The target, a response regulatory domain-containing protein from Pedobacter antarcticus, had this sequence: MKSTTTLNIVIVDDNLIYQRIISYSLKQNSYNILFQAENGQDCLDQLRQSVVLPHLIILDLDMPVMNGYDTAIHLKASWPAIKIIAYSSTEDPKAFQKIMANGADHFVSKGNDIQELIRKIAQLIIPEVNENIQNGWRKV

The starting design was a 74-residue minibinder: QNLNGGSVSLEEFVARAQKAAKEARELFPEYTKEQIDKALEIFVEKMMSGEIPQSEWPDYFTGEYIVEIIKENQ

Computed backbone of the complex, before any changes:
């Protein structure tokens, strides 16, 4: 039984191929892509115009205009309830510590296969919905 | 698992796809960046859907295959 809860996700990444792969994989797992942004500024601008807010942002770190580190600071200041998964290929050995200090909830490496990201997303959200369906909605 | 394991990381997939796109531009300069980018979207869908098994990927991460996709979708 597929979950009835739809997770609204935003993808922030300046690379067309990453955008397509992440988008495909999210759709295959029944997640809703609220919008896609090509850098942090684009993400913030679209959030300010959006009537519906995402549950989760998949955030690249190395981007033009506004990088992911600065983006995370702005996101936590303005929309602290939105969860952030940093998703990056950065070689900076301090990237994990820096993005977590700036408010990311998790860090996933693009050096893993795409399923590692999918597993992390599922760990954040889906168990509560499945538990409620199993426990509360069985007809007697 | 990752770069040194038995599966292809996201980063490696993207690097191979970008290399194939570069080959397509070099071998077939008559196609625009927009045509190559569209073919890459279709390419990603074919690879991620399992239409092309991972064991066959070396034969498909090529400029020739990117151009084949362009021709099939014109």
């Amino acid at each position: 039984m597929k979950s009835t809860t739809t997770l609204n996700i935003v993808i922030v990444d300046d690379n067309l191929i990453y955008q397509r792969i992440i988008s495909y994989s999210l759709k295959q797992n029944s997640y809703n892509i609220l919008f896609q942004a090509e850098n942090g500024q684009d993400c913030l601008d679209q959030l300010r115009q959006s009537v519906v807010l995402p549950h989760l942002i998949i955030l690249d770190l190395d981007m033009p205009v506004m990088n992911g580190y600065d983006t995370a600071i702005h996101l936590k200041a303005s929309w602290p309830a939105i969860k952030i998964i940093a998703y990056s290929s950065t070689e900076d050995p301090k990237a994990f510590q820096k993005i977590m200090a700036n408010g990311a909830d998790h860090f996933v490496s693009k050096g893993n296969d795409i399923q590692e990201l999918i597993r992390k997303i599922a760990q954040l959200i889906i168990p509560e919905v499945n538990e409620n369906i199993q426990n509360g909605w069985r007809k007697v | 698992q990752n770069l040194n394991g038995g599966s292809v990381s996201l980063e490696e997939f993207v690097a191979r796809a970008q290399k194939a796109a570069k080959e397509a531009r070099e071998l077939f300069p008559e196609y625009t960046k927009e045509q190559i980018d569209k073919a890459l979207e279709i390419f990603v869908e074919k690879m991620m859907s399992g239409e092309i098994p991972q064991s066959e990927w070396p034969d498909y991460f090529t400029g020739e295959y990117i151009v084949e996709i362009i021709k099939e979708n014109q």

The site combined a largely hydrophobic helical surface of the target (Leu16, Ile17, Tyr18, Arg20, Ile21 and Tyr24) with the strand residue Tyr87, nearby Ser89 and a loop running from Lys110 toward Ile114. The binder met it mainly with its first two helices.

All structures and binding effects described here were predicted by computation, and none was measured at the bench. Each mutant was made from the best design so far, called the template, and compared with it.

## Mutant 1: Leu10→Lys, Val44→Ile, Met48→Phe

In the binder's first helix, Leu10 lay against target Tyr18, Ile21, Tyr87 and Lys110. In its second, Val44 touched target Arg20 and Ile21, and Met48 touched Ile21 and Tyr24. Changing them to lysine, isoleucine and phenylalanine, respectively, was predicted to weaken binding greatly.

Positions 44 and 48 kept their partners, but Lys10 gave up the hydrophobic contacts with Tyr18, Ile21 and Tyr87 while hydrogen bonding to the target loop's backbone. Burying a charge may have been costly, although the changes were not separated here.

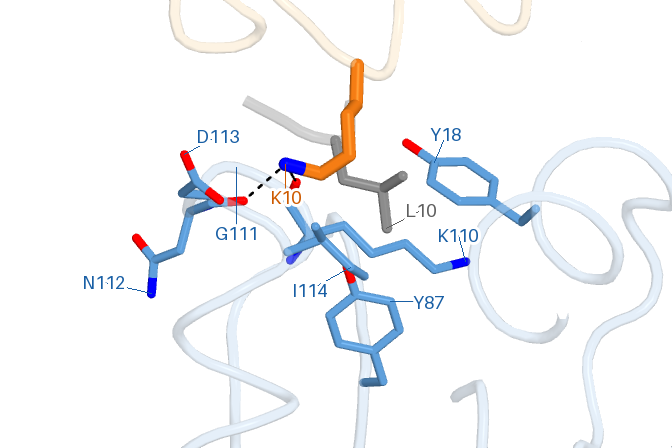
Leu10→Lys, with the old side chain gray, the new one orange and target residues, including Tyr18, Tyr87 and Lys110, blue. In every panel, a dashed line is a polar contact in that particular model; the text counts only contacts that most of the models share.

## Mutant 2: Gln1→Ser

Serine replaced the binder's Gln1, which had no lasting contact with the target. The prediction hardly moved, and the template stayed. Ser1 found no partner either, which probably explained the indifference.

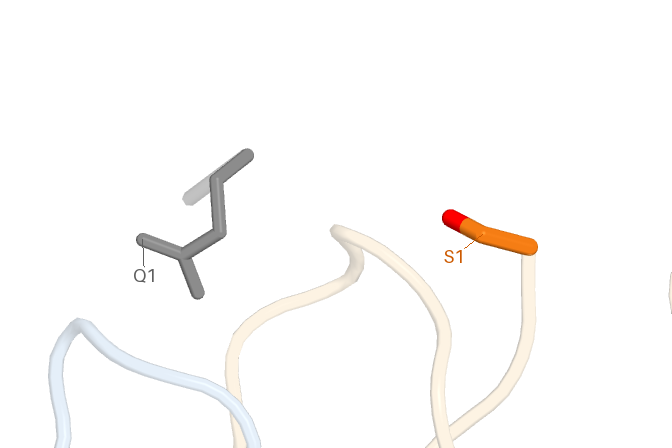
Gln1→Ser, with the old binder overlaid on the new pose and no target residue near enough to draw.

## Mutant 3: Leu10→Phe

Binder Leu10, nestled among target Tyr18, Ile21, Tyr87 and Lys110, became phenylalanine. This mutant came out far behind in the prediction.

The ring kept those neighbors and also reached target Ile22 and Ile114, but the backbone hydrogen bond to Asn112 disappeared. Its bulk may have displaced the binder's main chain from the loop.

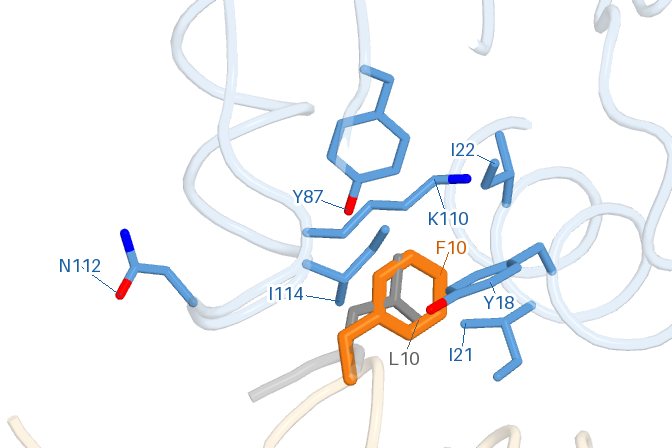
Leu10→Phe among target Tyr18, Ile21, Ile22, Tyr87 and Ile114.

## Mutant 4: Val14→Leu

Val14, on the binder's first helix, rested against target Ile17 and Tyr18. Lengthening it to leucine was predicted to weaken binding sharply. Leu14 held both contacts and extended to target Asn15, suggesting that valine had already filled the available space.

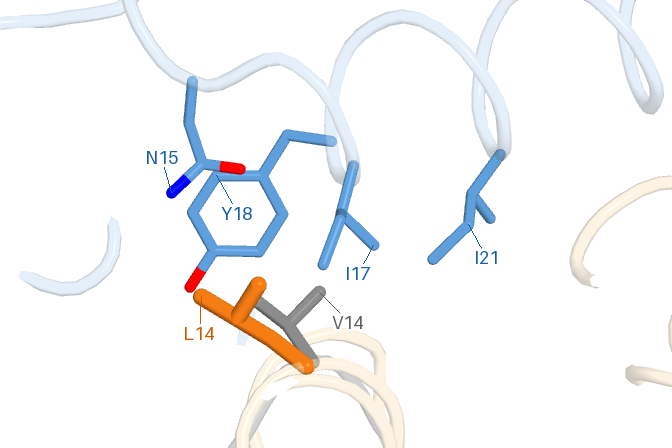
Val14→Leu beside target Asn15, Ile17 and Tyr18.

## Mutant 5: Val14→Phe

The same binder valine, against target Ile17 and Tyr18, next became phenylalanine. The prediction put this mutant behind the template.

Phe14 also reached target Asn15, while binder Ala17 lost target Ile17 and binder Asp37 lost target Leu16, as though the ring had wedged the surfaces apart. A new backbone hydrogen bond from binder Val8 to target Ile114, and a contact from binder Leu10 to target Ile22, may have softened the cost.

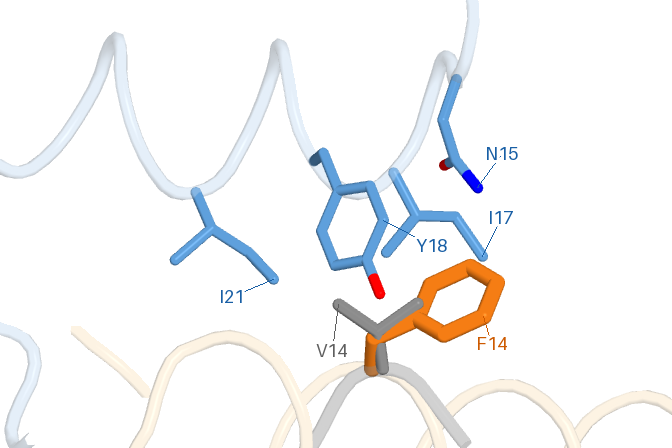
Val14→Phe beside target Asn15, Ile17 and Tyr18.

## Mutant 6: Gln1→Met, Val14→Met, Gln18→Asn

Methionines replaced the binder's unengaged Gln1 and its Val14, which touched target Ile17 and Tyr18, while asparagine replaced Gln18, another neighbor of Ile17. Predicted binding was much weaker.

Met1 only grazed target Tyr24, Met14 kept valine's partners, and the shorter Asn18 no longer reached the target. Binder Ala17 and Asp37 also lost their contacts, though the backbone of binder Met48 gained a hydrogen bond to Tyr24. A poorer fit around Ile17 seemed likely, but this mutant alone could not assign the blame.

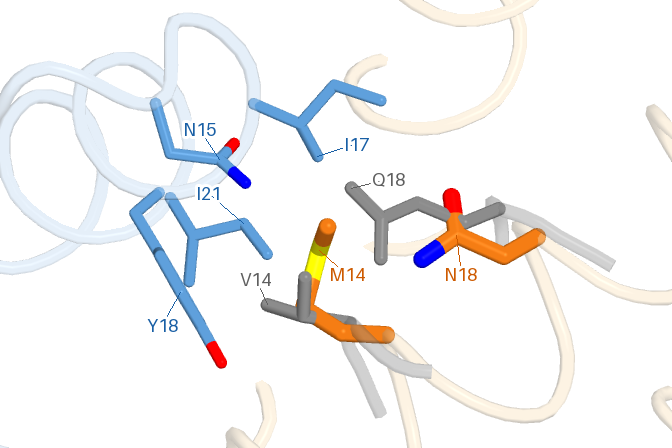
Val14→Met and Gln18→Asn near target Ile17 and Tyr18.

## Mutant 7: Val14→Met

Here methionine replaced binder Val14, over target Ile17 and Tyr18, with no accompanying change. It came out far behind in the prediction, so this change sufficed for a large loss. Met14 retained both partners, but binder Ala17 parted from target Ile17, again suggesting crowding.

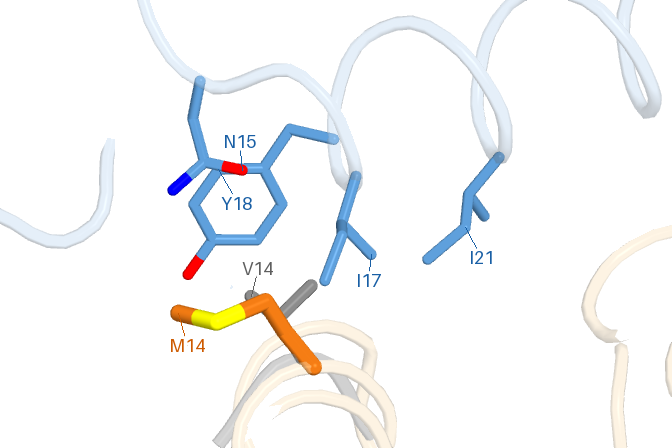
Val14→Met near target Ile17, Tyr18 and Ile21.

## Mutant 8: Leu3→Asn

Leu3, in the binder's opening loop, had no stable target partner and was changed to asparagine. The mutant drew level in the prediction and was not kept. Asn3 also stayed unengaged, so neither side chain appeared to contribute.

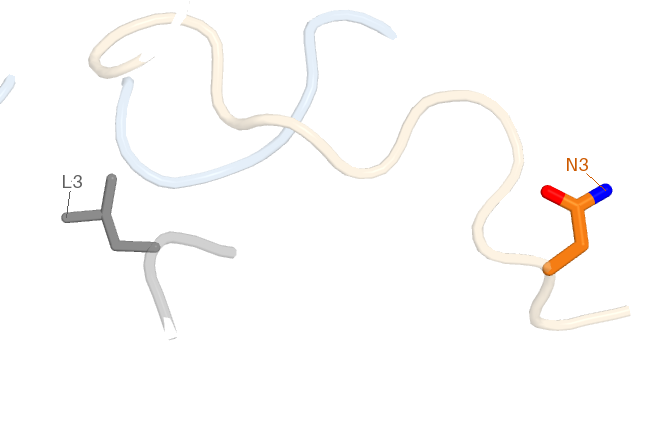
Leu3→Asn, with the old binder overlaid on the new pose and no target residue within drawing range.

## Mutant 9: Glu11→Arg, Ala17→Val, Val44→Ala

Binder Glu11 touched target Ser89 and Lys110, binder Ala17 touched target Ile17, and binder Val44 touched target Arg20 and Ile21. With arginine, valine and alanine in their respective places, predicted binding was about the same, and the template stood.

Arg11 added a salt bridge to target Glu91 and a hydrogen bond to the Ser89 backbone, and Val17 stayed on Ile17. However, Ala44 lost Arg20, and binder Asp37 lost target Leu16. Gains and losses may have cancelled, or each may have mattered little.

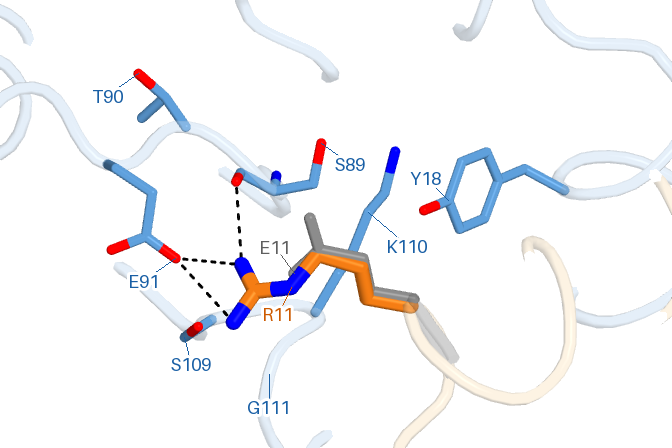
Glu11→Arg with target Ser89, Glu91 and Lys110.

## Mutant 10: Val14→Ile, Gln18→Asn, Met48→Phe

Isoleucine replaced binder Val14 (against target Ile17 and Tyr18), asparagine replaced Gln18 (against Ile17), and phenylalanine replaced Met48 (against Ile21 and Tyr24). The combination fell far behind in the prediction. The binder could not be placed reliably on the target, leaving no contacts to explain the loss.

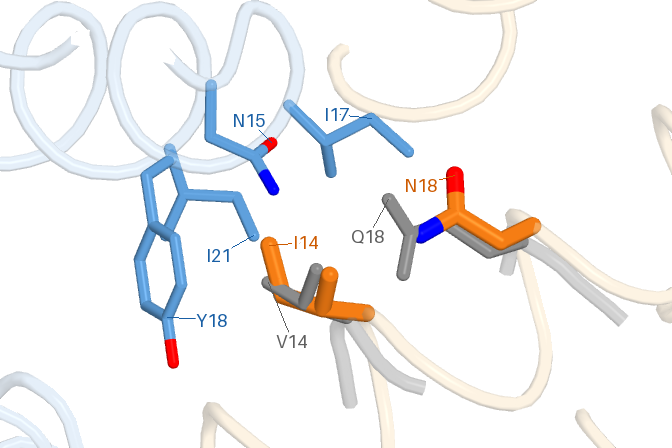
Val14→Ile and Gln18→Asn with target Ile17 and Tyr18.

## Mutant 11: Asp37→Leu

Asp37, on the binder's second helix, leaned on target Leu16. Substituting leucine was predicted to weaken binding.

Leu37 still touched Leu16. Elsewhere, binder Ser7 gained a hydrogen bond to target Asp113, and binder Glu11 lost target Ser89. Pairing leucines looked chemically reasonable, and the contacts offered no clear reason for the setback.

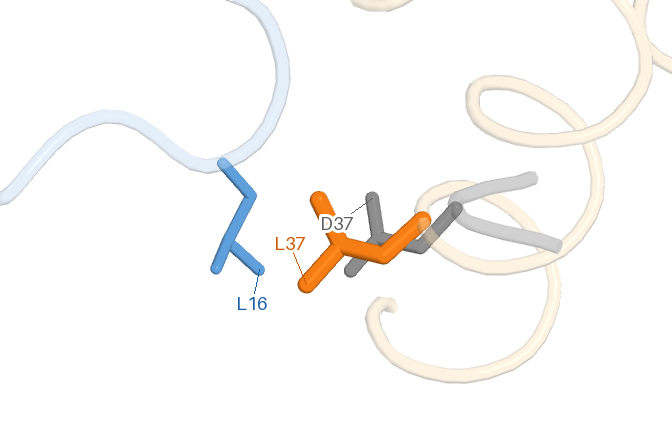
Asp37→Leu next to target Leu16.

## Mutant 12: Phe13→Met

The binder's Phe13, which lay on target Ile21, became methionine. The prediction was essentially unchanged, and the template was retained.

Met13 covered Ile21 too, suggesting that an aromatic ring was not essential. Nearby, binder Leu10 traded target Tyr87 and Lys110 for Ile114, binder Glu11 lost its backbone hydrogen bond to Lys110, and binder Glu41 gained target Leu16.

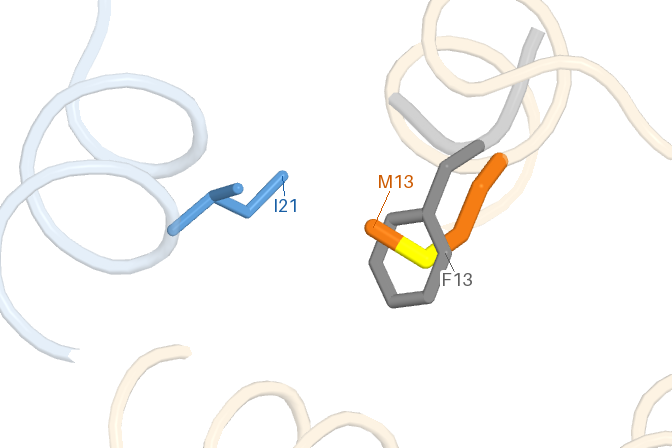
Phe13→Met against target Ile21.

## Mutant 13: Asn2→Ser

Binder Asn2, a loop residue without a persistent target contact, was changed to serine. The prediction was a near tie, so the change was dropped. Ser2 likewise seemed to sit outside the interface.

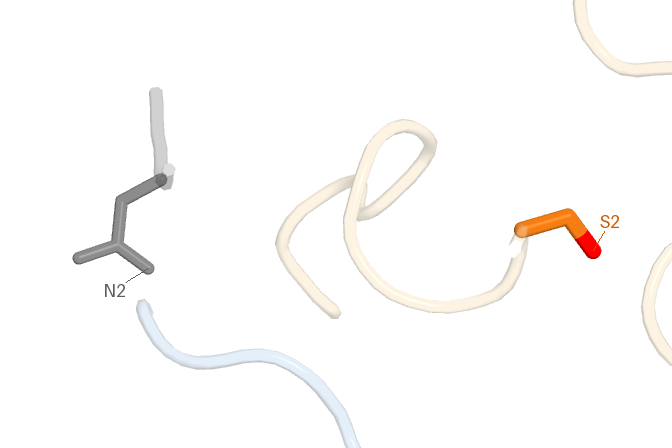
Asn2→Ser, with the old binder overlaid on the new pose and no target residue close enough to show.

## Mutant 14: Leu40→Ile

Leu40, on the binder's second helix, touched target Ile17 and was swapped for its isomer isoleucine. This mutant came out ahead in the prediction and became the template.

Ile40 still touched Ile17, while binder Leu10 lost target Tyr87 and Lys110, and binder Glu11 lost its backbone hydrogen bond to Lys110. Branching nearer the backbone may have fitted Ile17 better, but the contacts themselves did not explain the gain.

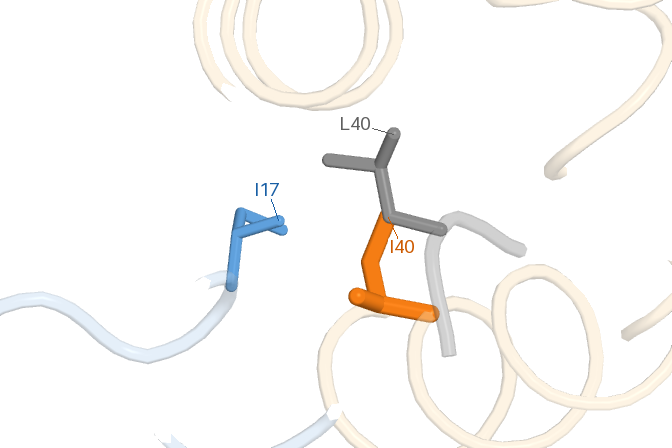
Leu40→Ile against target Ile17.

## Mutant 15: Leu10→Gln

In the Ile40 template, binder Leu10 touched target Tyr18 and Ile21. Replacing it with glutamine was predicted to strengthen binding, and the change was carried forward.

Gln10 gave up Ile21 but stayed against Tyr18, and it hydrogen bonded to target Tyr87 and the backbone of Lys110 and Ile114. A neutral amide can both donate and accept hydrogen bonds, so it probably satisfied polar groups in this pocket that leucine's side chain could not.

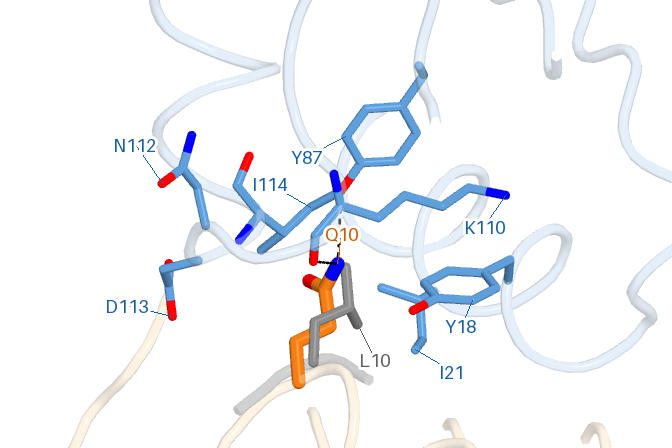
Leu10→Gln among target Tyr18, Tyr87, Lys110 and Ile114.

## Mutant 16: Gln10→Lys

Lysine replaced binder Gln10, which had been bonded to target Tyr87 and the nearby backbone. The prediction placed the mutant far behind, and glutamine stayed.

Lys10 touched target Tyr18 and bonded to the backbone of Lys110 and Asn112, but lost Tyr87 and Ile114. Binder Gln18 and Ile40 also left target Ile17. Lysine's charged tip cannot accept hydrogen bonds and is costly to remove from water, which could account for this result and part of mutant 1's.

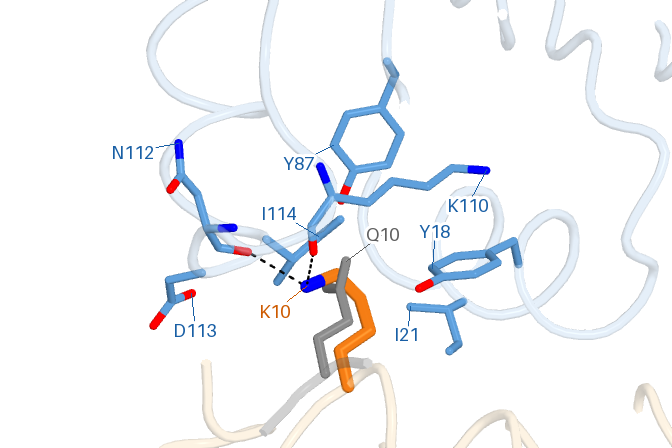
Gln10→Lys among target Tyr18, Tyr87, Lys110 and Asn112.

## Mutant 17: Val44→Pro

Binder Val44, against target Arg20 and Ile21, became proline. This was predicted to weaken binding severely.

Pro44 kept both neighbors, but binder Asp37 lost target Leu16, and the side chain of binder Gln10 lost its bonds to the target backbone. Proline lacks the amide hydrogen that a helix relies on, so it may have distorted the second helix and shifted the binder.

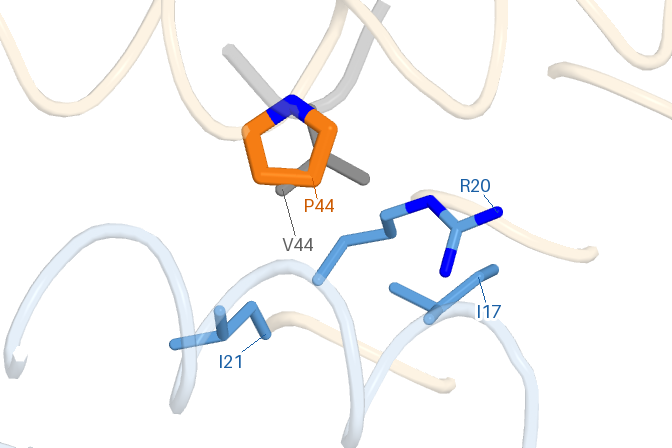
Val44→Pro near target Ile17, Arg20 and Ile21.

## Mutant 18: Leu3→Phe, Val8→Ile, Phe43→Leu

The binder's loop residues Leu3 and Val8 and its second-helix Phe43 all lacked lasting target contacts. They became phenylalanine, isoleucine and leucine, respectively. Together the changes came out ahead in the prediction, and all entered the template.

Phe3 settled against target Ile21 and Ile114, while Ile8 and Leu43 remained off the interface. Binder Asn4 and Gln10 gained hydrogen bonds to target Asp113 and Asn112, respectively, and binder Val44 lost Ile21. The new ring plausibly anchored the loop, but no mutant isolated its contribution.

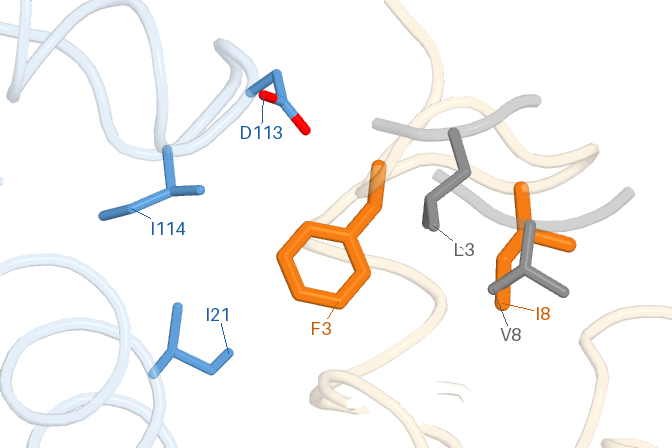
Leu3→Phe and Val8→Ile near target Ile21, Asp113 and Ile114, with the old binder overlaid on the new pose.

## Mutant 19: Asn4→Glu

Binder Asn4, whose backbone hydrogen bonded to target Asp113, was changed to glutamate. Predicted binding weakened, and asparagine was kept.

Glu4 preserved that bond, touched target Asp113 and Ile114, and added a hydrogen bond to Gln115. However, it placed a negative charge beside Asp113, and binder Gln10 lost its bond to target Asn112. Repulsion probably outweighed the added contacts.

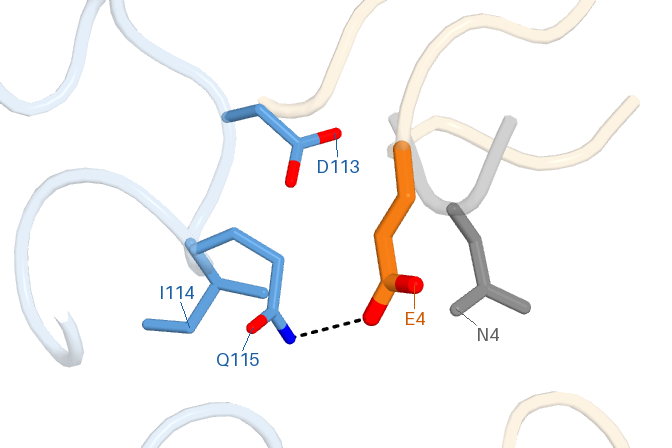
Asn4→Glu beside target Asp113, Ile114 and Gln115.

## The final design and what the target favored

Mutant 18 was the best design overall, far ahead of the start in the prediction. It carried Leu3→Phe, Val8→Ile, Leu10→Gln, Leu40→Ile and Phe43→Leu, giving this sequence: QNFNGGSISQEEFVARAQKAAKEARELFPEYTKEQIDKAIEILVEKMMSGEIPQSEWPDYFTGEYIVEIIKENQ

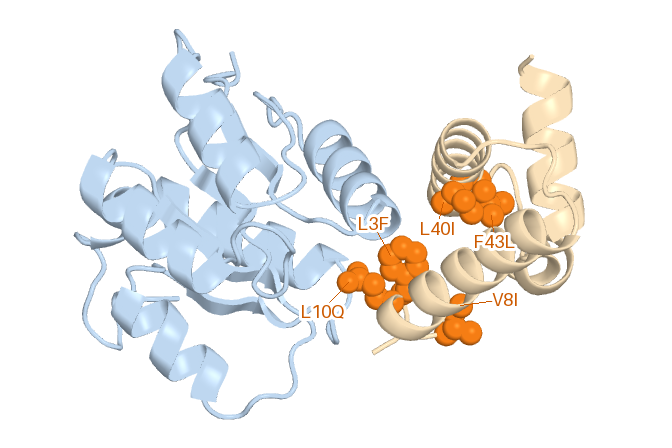
The whole final complex, with the target pale blue, the binder pale orange and side chains that differ from the start as orange spheres.

The predictions favored a binder that covered target Ile17, Tyr18, Ile21 and Tyr24 with closely fitted hydrophobic side chains: valine at binder position 14, isoleucine over leucine at 40, and phenylalanine or methionine at 13. Binder Met48, never changed alone, completed that cover, while Glu41 and Glu45 formed salt bridges with target Arg20. At position 10, the preference was for neutral, polar glutamine, bonded to target Tyr87 and the backbone between Lys110 and Ile114. Phenylalanine at 3, reaching target Ile21 and Ile114, was favored in company with binder Ile8 and Leu43.

The predictions argued against larger side chains at binder position 14, lysine or phenylalanine at 10, leucine at 37, proline at 44, and a negative charge at 4, beside target Asp113. Serine at 1 or 2 made little difference. Several mutants touched more of the target and still fell behind, so matching the shape and polarity of each spot appeared to matter more than adding contacts.